# Reading an antibody interface with a DUF1902 protein

The target is a DUF1902 domain-containing protein from Desulfurobacteriaceae.

Target sequence: MNRVELYAKDGTLIAGWDVDREVCNEFSSLTNEEIVFEVVNLLIINLKEETGMDFTPNIIISELSRVIVCGREIELEGGNPAH

Starting antibody Fv, with heavy (H:) and light (L:) chains each numbered sequentially: VH: QVQLVQSGAEVKKPGSSVKVSCKASGGSLRLYAVSWVRQAPGQGLEWMGWIYPYNGKTNYAQKFQGRVIITADESSNTAYMELNSLKSEDTAVYYCAKGGYYDSSSPNLSNPGTMDIWGQGTMVTVSS VL: DIVLTQTPLSLPVSLGDQASISCRSSQSLLNSKGINNLHWYLQKPGQSPKLLIYKASNRASGVPDRFSGSGSGTDFTLKISRVEAEDLGVYFCSQLDPLTSSTFGAGTKLELK

Structure prediction before any mutation:
Amino acid sequence: MNRVELYAKDGTLIAGWDVDREVCNEFSSLTNEEIVFEVVNLLIINLKEETGMDFTPNIIISELSRVIVCGREIELEGGNPAH
Amino acid sequence: QVQLVQSGAEVKKPGSSVKVSCKASGGSLRLYAVSWVRQAPGQGLEWMGWIYPYNGKTNYAQKFQGRVIITADESSNTAYMELNSLKSEDTAVYYCAKGGYYDSSSPNLSNPGTMDIWGQGTMVTVSS
Amino acid sequence: DIVLTQTPLSLPVSLGDQASISCRSSQSLLNSKGINNLHWYLQKPGQSPKLLIYKASNRASGVPDRFSGSGSGTDFTLKISRVEAEDLGVYFCSQLDPLTSSTFGAGTKLELK
């Protein structure tokens, strides 16, 4: 429930992490696009620190099929969240 | 899940070149490093280099610098390794492998930053 | 380059034995977040290598719990609590570092006595 998960188009879970309830409350006020942008940027920061690789948000987003944030499921089509 | 299928075995003469392909199915290579690793008969694993297909960035092992060219074609979801100026000691099985990535805040992440999916290998024999 | 030294190079066992394989790195593999970028692979005869343990101690998907990894910094260990026939093959330690090249240890052959 207090968790973020990112799924690739093939259904593979490519990243997931636990979050505090306070973070979940902050997400409740965001649009689907804002949520996707926030979690993808956090992933990019951690990937840079761990591997040295520079990704851009658009590259990551283009490979996602859905994102689950604190129980809220966001499906992406063509790299855009569904409304 | 991603699967990697490599091109078939090759027999080459010294001084020539070989280009091995590594085609992905069931998912995109775009977010992952693709490494090339070889294994001479009866020997261990030798890392040759990697590519990140999304931007074409490469890194080559010093031993192969100047002889290896690693490329990727996003439209065909395929990575390639070309080894030039072949010698008999280049006789080996050549593997491609997909790296994963992860978020460091989640210890149960399913895609570690390692070579988690391997191709079947391509035997390259260099003989006169 | 980082050198990984495995010991032993050959490990004869009986089925049911405990097995222990060592990997020593010429440089620390511990990053600033406390993560060890040391991984273990098993290559069975006639097969491609398969990821077994990542980041020193995490089992890859489908790997039985009789496999465990431990260690930090420069010294790492792979243990098999009860060796089964399917565990026979060559074990490699490896490191992946985008700032340096990836490297493999020379391998440890787990084989029947």

All structures and binding outcomes here are computational predictions, not measurements.

## CDR-H1, CDR-H2 and their neighbors

In simulations, the H:Y52D mutant binds less favorably than the starting design. That design remains the template, the best so far, on which each mutant is built. In CDR-H2, H:Y52 rests against target M53 (target residues carry no prefix). With aspartate, no reliable pose emerges, perhaps because a short, charged side chain is a poor partner for methionine.

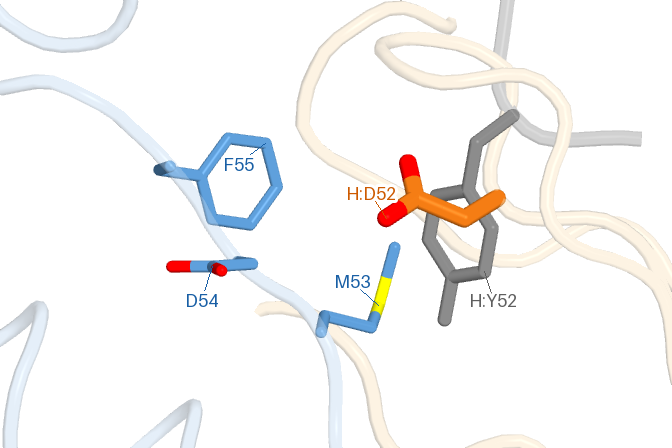
H:Y52D near target M53, D54 and F55, with the old side chain gray, the new one orange and target residues blue. Only one of the repeated predictions is pictured each time, with dashes for its possible hydrogen bonds; the description keeps to bonds found in a majority of the models.

Predicted binding strength for H:Y32F is higher than for the template. This CDR-H1 tyrosine only grazes I14, whereas phenylalanine packs against it. Dropping the hydroxyl probably helps the ring settle on this hydrophobic strand residue, although H:R30 loses its hydrogen bond to S62. The mutant becomes the template.

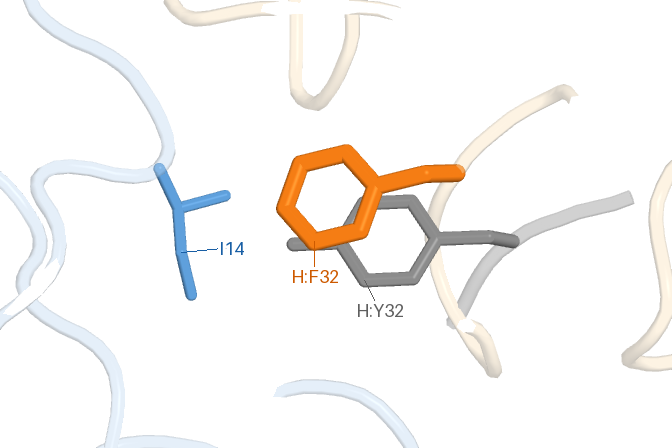
H:Y32F beside target I14.

After H:L31K/H:Y101F/H:S104H, modelled binding is far worse than the template's. Beforehand, H:L31 nestles against F55, I60 and E63, while in CDR-H3, H:Y101 lies on L13 and H:S104 skims G16 to D18. The mutant cannot be placed with confidence. A charge in leucine's largely nonpolar niche may be costly, but any of the swaps could be responsible.

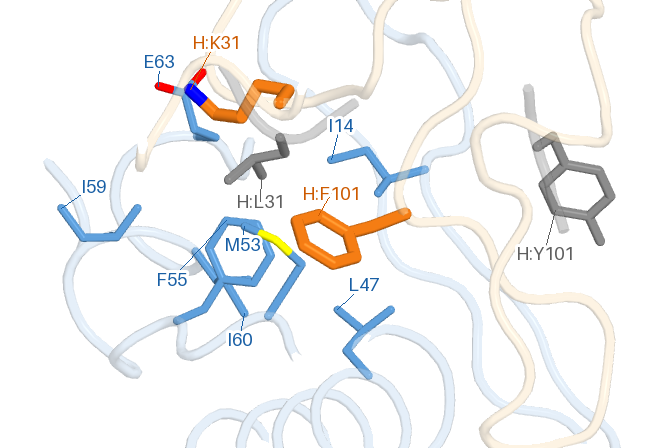
H:L31K/H:Y101F laid onto the template's pose, near target I14, F55, I60 and E63.

With H:P53I/H:N55D/H:Y101P, binding is predicted to be far better. H:I53, like the proline before it, makes no lasting target contact. H:D55 packs on M53, which asparagine only brushed, and H:P101 keeps tyrosine's contact with L13.

Elsewhere, H:L31 gains I14, H:Y102 gains L47 and H:R30 bonds to S62 again, while H:Y52 leaves F55 and H:K57 leaves M53. Proline may steady CDR-H3 against the target strand, though the credit cannot be divided. All three swaps enter the template.

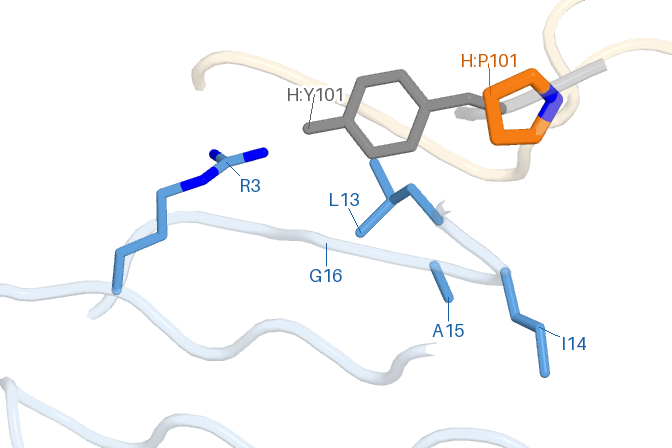
H:Y101P near target L13, I14, A15 and G16.

The modelled interface for H:L31F/H:D55Y/H:K57Y is far less favorable than the template's. These swaps replace the leucine among I14, F55, I60 and E63, the aspartate on M53, and a lysine that hydrogen-bonds to the G52 backbone. No dependable pose is found. Three added rings may be more than this surface can accommodate.

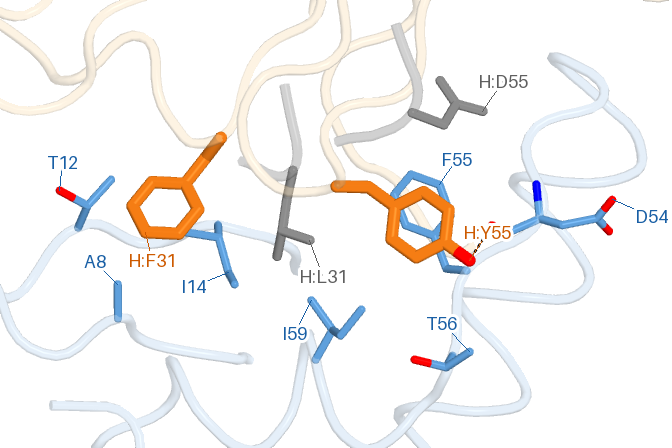
H:L31F/H:D55Y near target I14, D54, F55 and I59.

Comparing H:Y52F with the template, predicted binding strongly favors the template. Phenylalanine touches T51 and M53 just as tyrosine does. Away from the swap, the backbone of H:S106 in CDR-H3 loses a hydrogen bond to D18. The local contacts do not explain so large a drop.

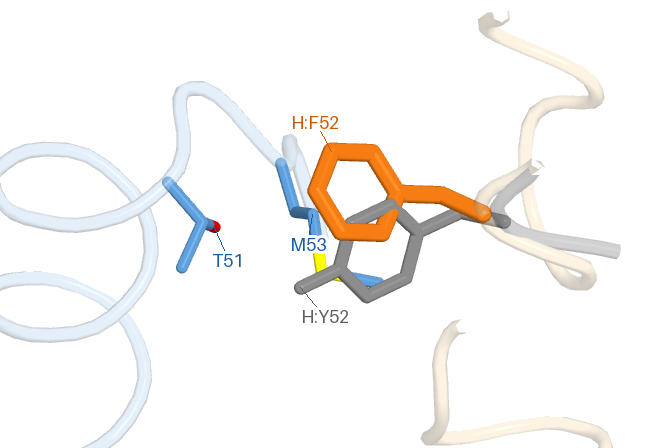
H:Y52F beside target T51 and M53.

In the simulated complex, H:L31F/H:Y52H/H:Y54L binds far less favorably than the template. H:F31 reaches A8 and keeps I14 and E63, but gives up F55 and I60. H:H52 holds M53 without T51, and H:L54 holds F55 and I59 without M53.

The pose shifts, moving H:F32 from I14 to T12 and breaking the hydrogen bonds from H:S28 to E63 and H:R30 to S62. H:P101 gains I14 and H:Y102 gains L43, but these apparently do not compensate. Shape seems to matter here as well as hydrophobicity.

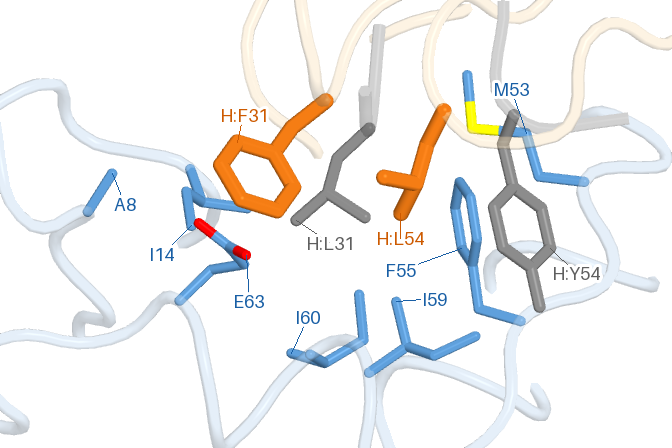
H:L31F/H:Y54L near target A8, I14, M53, F55, I59 and I60.

## CDR-H3 along the target strand and helix

Computed binding strength for H:L31P/H:D103R/H:S110D is far below the template's. The swaps remove the leucine's packing, reverse the charge of H:D103, which pairs with R3 and touches L13, and put an acid where serine skirts E50. The mutant's pose is uncertain. Like charges could repel at both R3 and E50, and proline may distort CDR-H1.

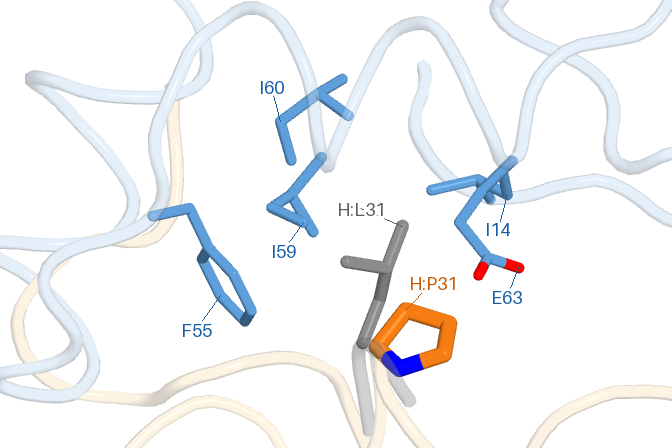
H:L31P laid onto the template's pose, near target I14, F55, I60 and E63.

Binding after H:Y52E/H:Y102F/H:L109P is predicted to be much worse than the template's. H:E52 keeps M53 but loses T51. H:F102 preserves the backbone hydrogen bonds to I14 and G16 and the packing on A15 and L47, and adds M53. H:P109 abandons leucine's whole patch of W17, L43, N46 and L47, a plausible source of the damage.

L:K33 gains a hydrogen bond to N46, but H:S28 and H:R30 lose theirs, and H:Y54 leaves M53.

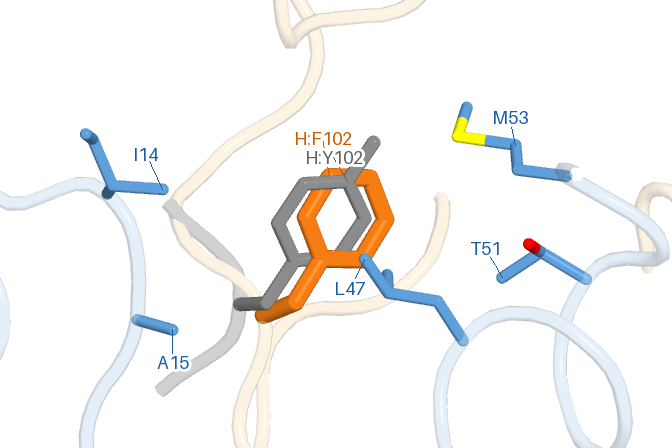
H:Y102F near target I14, A15, L47 and M53.

If H:S106R is made, binding is likely to be far poorer. H:S106 uses its backbone to hydrogen-bond with D18 on the target strand. Arginine loses these bonds and merely brushes W17, N46 and E50. H:P101 gains I14, but H:R30 loses S62, H:Y54 loses M53 and H:D103 loses L13. This single swap suggests that a long side chain can disrupt backbone pairing even with attractive acidic residues nearby.

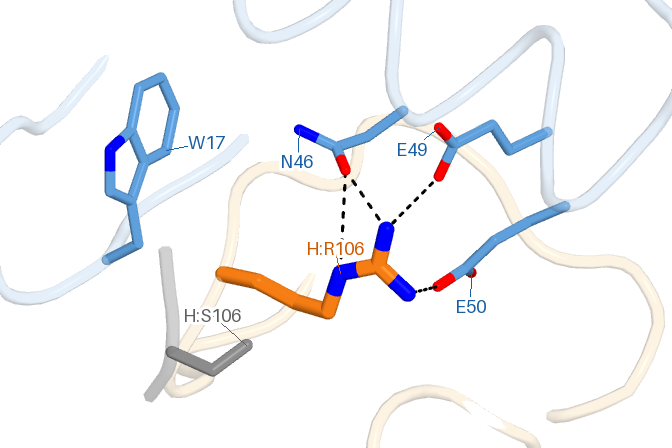
H:S106R near target W17, N46, E49 and E50, with the template laid onto the new pose.

For H:G26L/H:Y102W/L:K33Y, the predicted interface is much weaker than the template's. Position H:26 stays at the fringe of D10, and tryptophan reproduces the contacts of H:Y102. In CDR-L1, a salt bridge to E50 gives way to a tyrosine hydrogen bond to E49, while H:K57 picks up M53. The lost charge pair is the most visible cost, though replacing a flexible glycine could also strain CDR-H1.

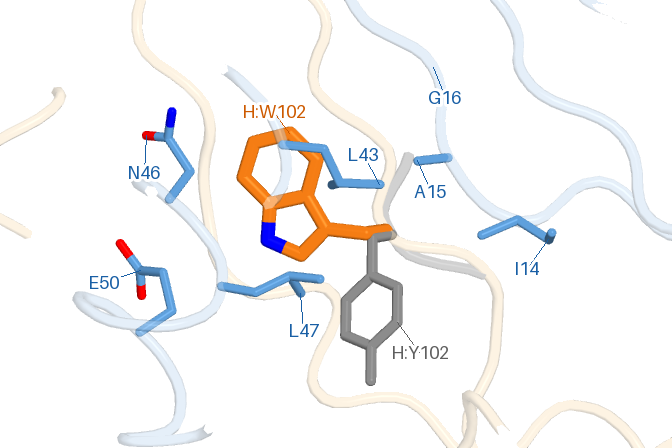
H:Y102W near target I14, A15, G16 and L47.

## Around the target's E50 to M53 segment

Between H:Y52S/H:D103G/L:P98D and the template, the template has a large advantage in predicted binding. H:S52 retains M53 but not T51. H:G103 forfeits the R3 salt bridge and L13 packing, and only skims G16. In CDR-L3, proline's faint contact with E50 disappears with aspartate, which that glutamate may repel.

H:W50 gains M53 and H:Y102 gains I14, but H:Y54 and H:D55 lose M53, and H:R30 loses S62.

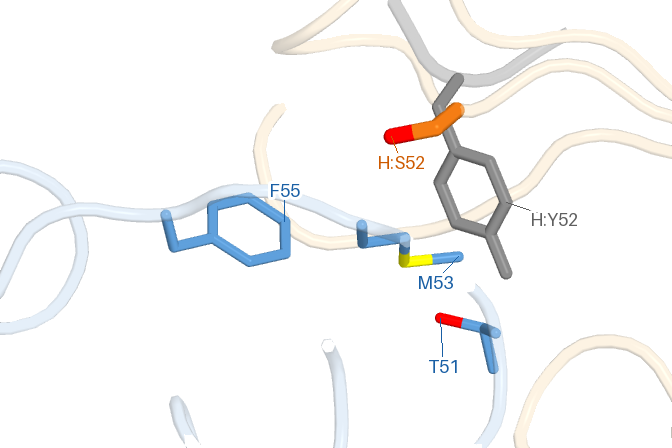
H:Y52S near target T51, M53 and F55.

Simulations have H:K57V binding far less favorably than the template. Lysine donates a hydrogen bond to the G52 backbone, whereas the short, nonpolar valine finds no stable partner. H:P101 gains I14 and H:Y102 gains L43, but H:S28, H:R30 and H:S106 each lose hydrogen bonding. The lysine may help position the binder well beyond its own loop.

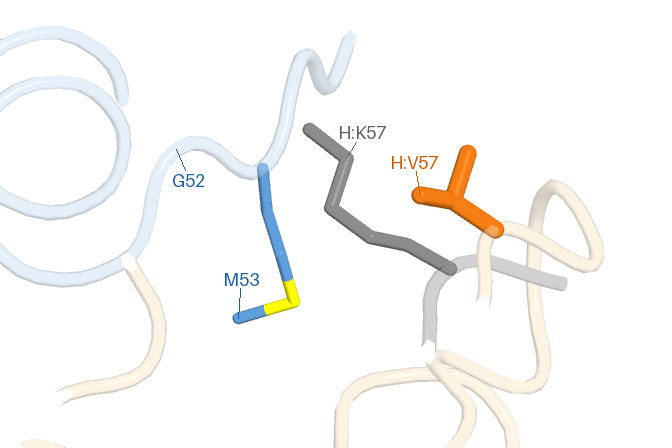
H:K57V beside target G52 and M53.

Binding strength for H:Y52F/H:N111I/L:P98F is predicted to exceed the template's. H:F52 keeps T51 and M53. In CDR-H3, H:N111 touches only E50, whereas isoleucine spreads over N46, L47 and E50 and adds a backbone hydrogen bond to E50. L:F98 trades proline's glancing contact with E50 for packing on T51.

H:K57 gains M53, L:K33 bonds to N46 and L:L99 reaches E50, while H:R30 releases S62. Because H:Y52F alone fares badly, the gain probably comes from fuller coverage of the helix by one or both of the other swaps. All three enter the template.

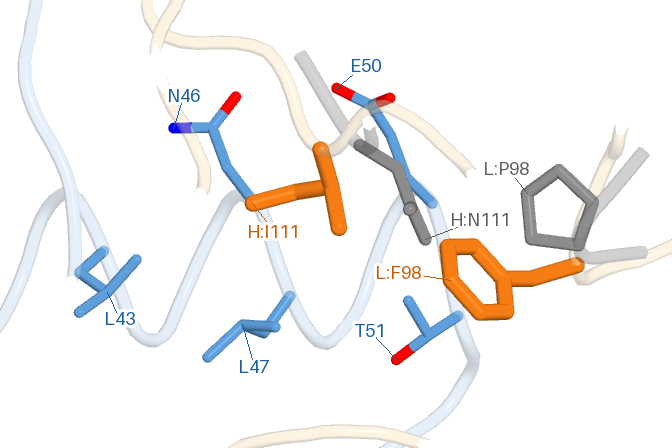
H:N111I/L:P98F near target N46, L47, E50 and T51.

After H:F52L/H:Y54P/H:I111L, computed binding is far worse than the template's. H:L52 keeps M53 but loses T51. H:P54 only grazes F55, where tyrosine covered M53, F55 and I59. H:L111 holds none of isoleucine's helix contacts. The pose moves, separating H:S28 from E63, H:L31 from I60 and H:K57 from M53. Lost rings or altered branching could each contribute.

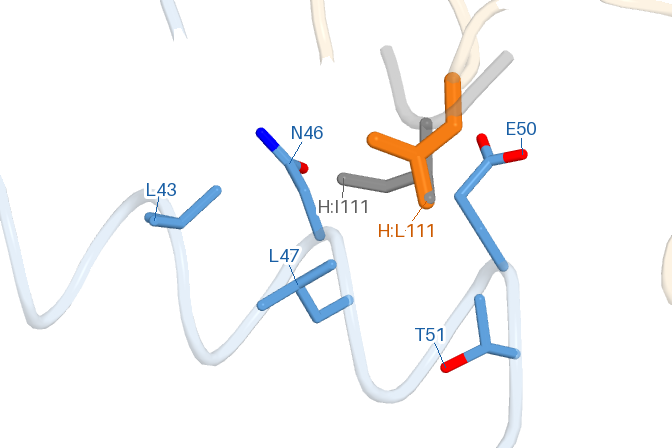
H:I111L near target N46, L47, E50 and T51.

## The interface as a whole

The best design carries H:Y32F/H:Y52F/H:P53I/H:N55D/H:Y101P/H:N111I/L:P98F. It is predicted to bind far better than the start, with a confidently modelled interface.

Its sequence: VH: QVQLVQSGAEVKKPGSSVKVSCKASGGSLRLFAVSWVRQAPGQGLEWMGWIFIYDGKTNYAQKFQGRVIITADESSNTAYMELNSLKSEDTAVYYCAKGGPYDSSSPNLSIPGTMDIWGQGTMVTVSS VL: DIVLTQTPLSLPVSLGDQASISCRSSQSLLNSKGINNLHWYLQKPGQSPKLLIYKASNRASGVPDRFSGSGSGTDFTLKISRVEAEDLGVYFCSQLDFLTSSTFGAGTKLELK

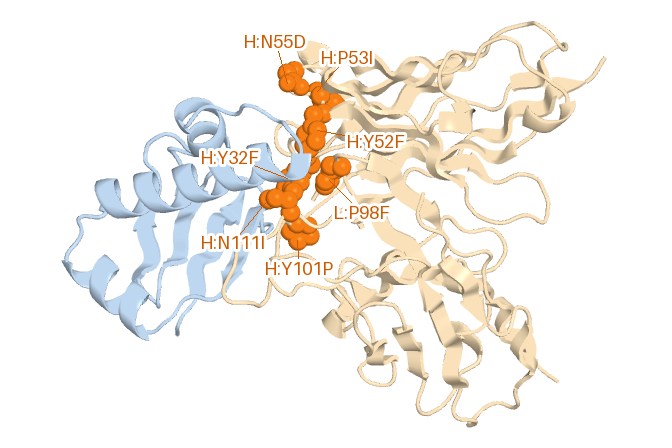
The final complex, with the target pale blue, the binder pale orange and side chains that differ from the start as orange spheres.

The predictions favor close-fitting hydrophobic side chains: H:L31 and H:F32 around I14, rings at H:52 and H:54 on the T51 to I59 surface, and H:L109, H:I111 and L:F98 along the L42 to T51 helix. They also favor CDR-H3 pairing with the target strand through the backbones of H:Y102, H:S104 and H:S106, with proline at H:101 and a small serine at H:106.

Polar partners complete the predicted fit: acidic H:D103 for R3, basic H:R30 for E63 and L:K33 for E50, and a long hydrogen-bond donor at H:57 for G52.

The clearest swaps to avoid, each tested alone, are aspartate at H:52, arginine at H:106 and valine at H:57. H:Y52F is favored only alongside H:N111I/L:P98F. Combined swaps also caution against replacing H:L31, H:Y54 or H:L109, or breaking the charge pairs, although they leave the individual costs unresolved.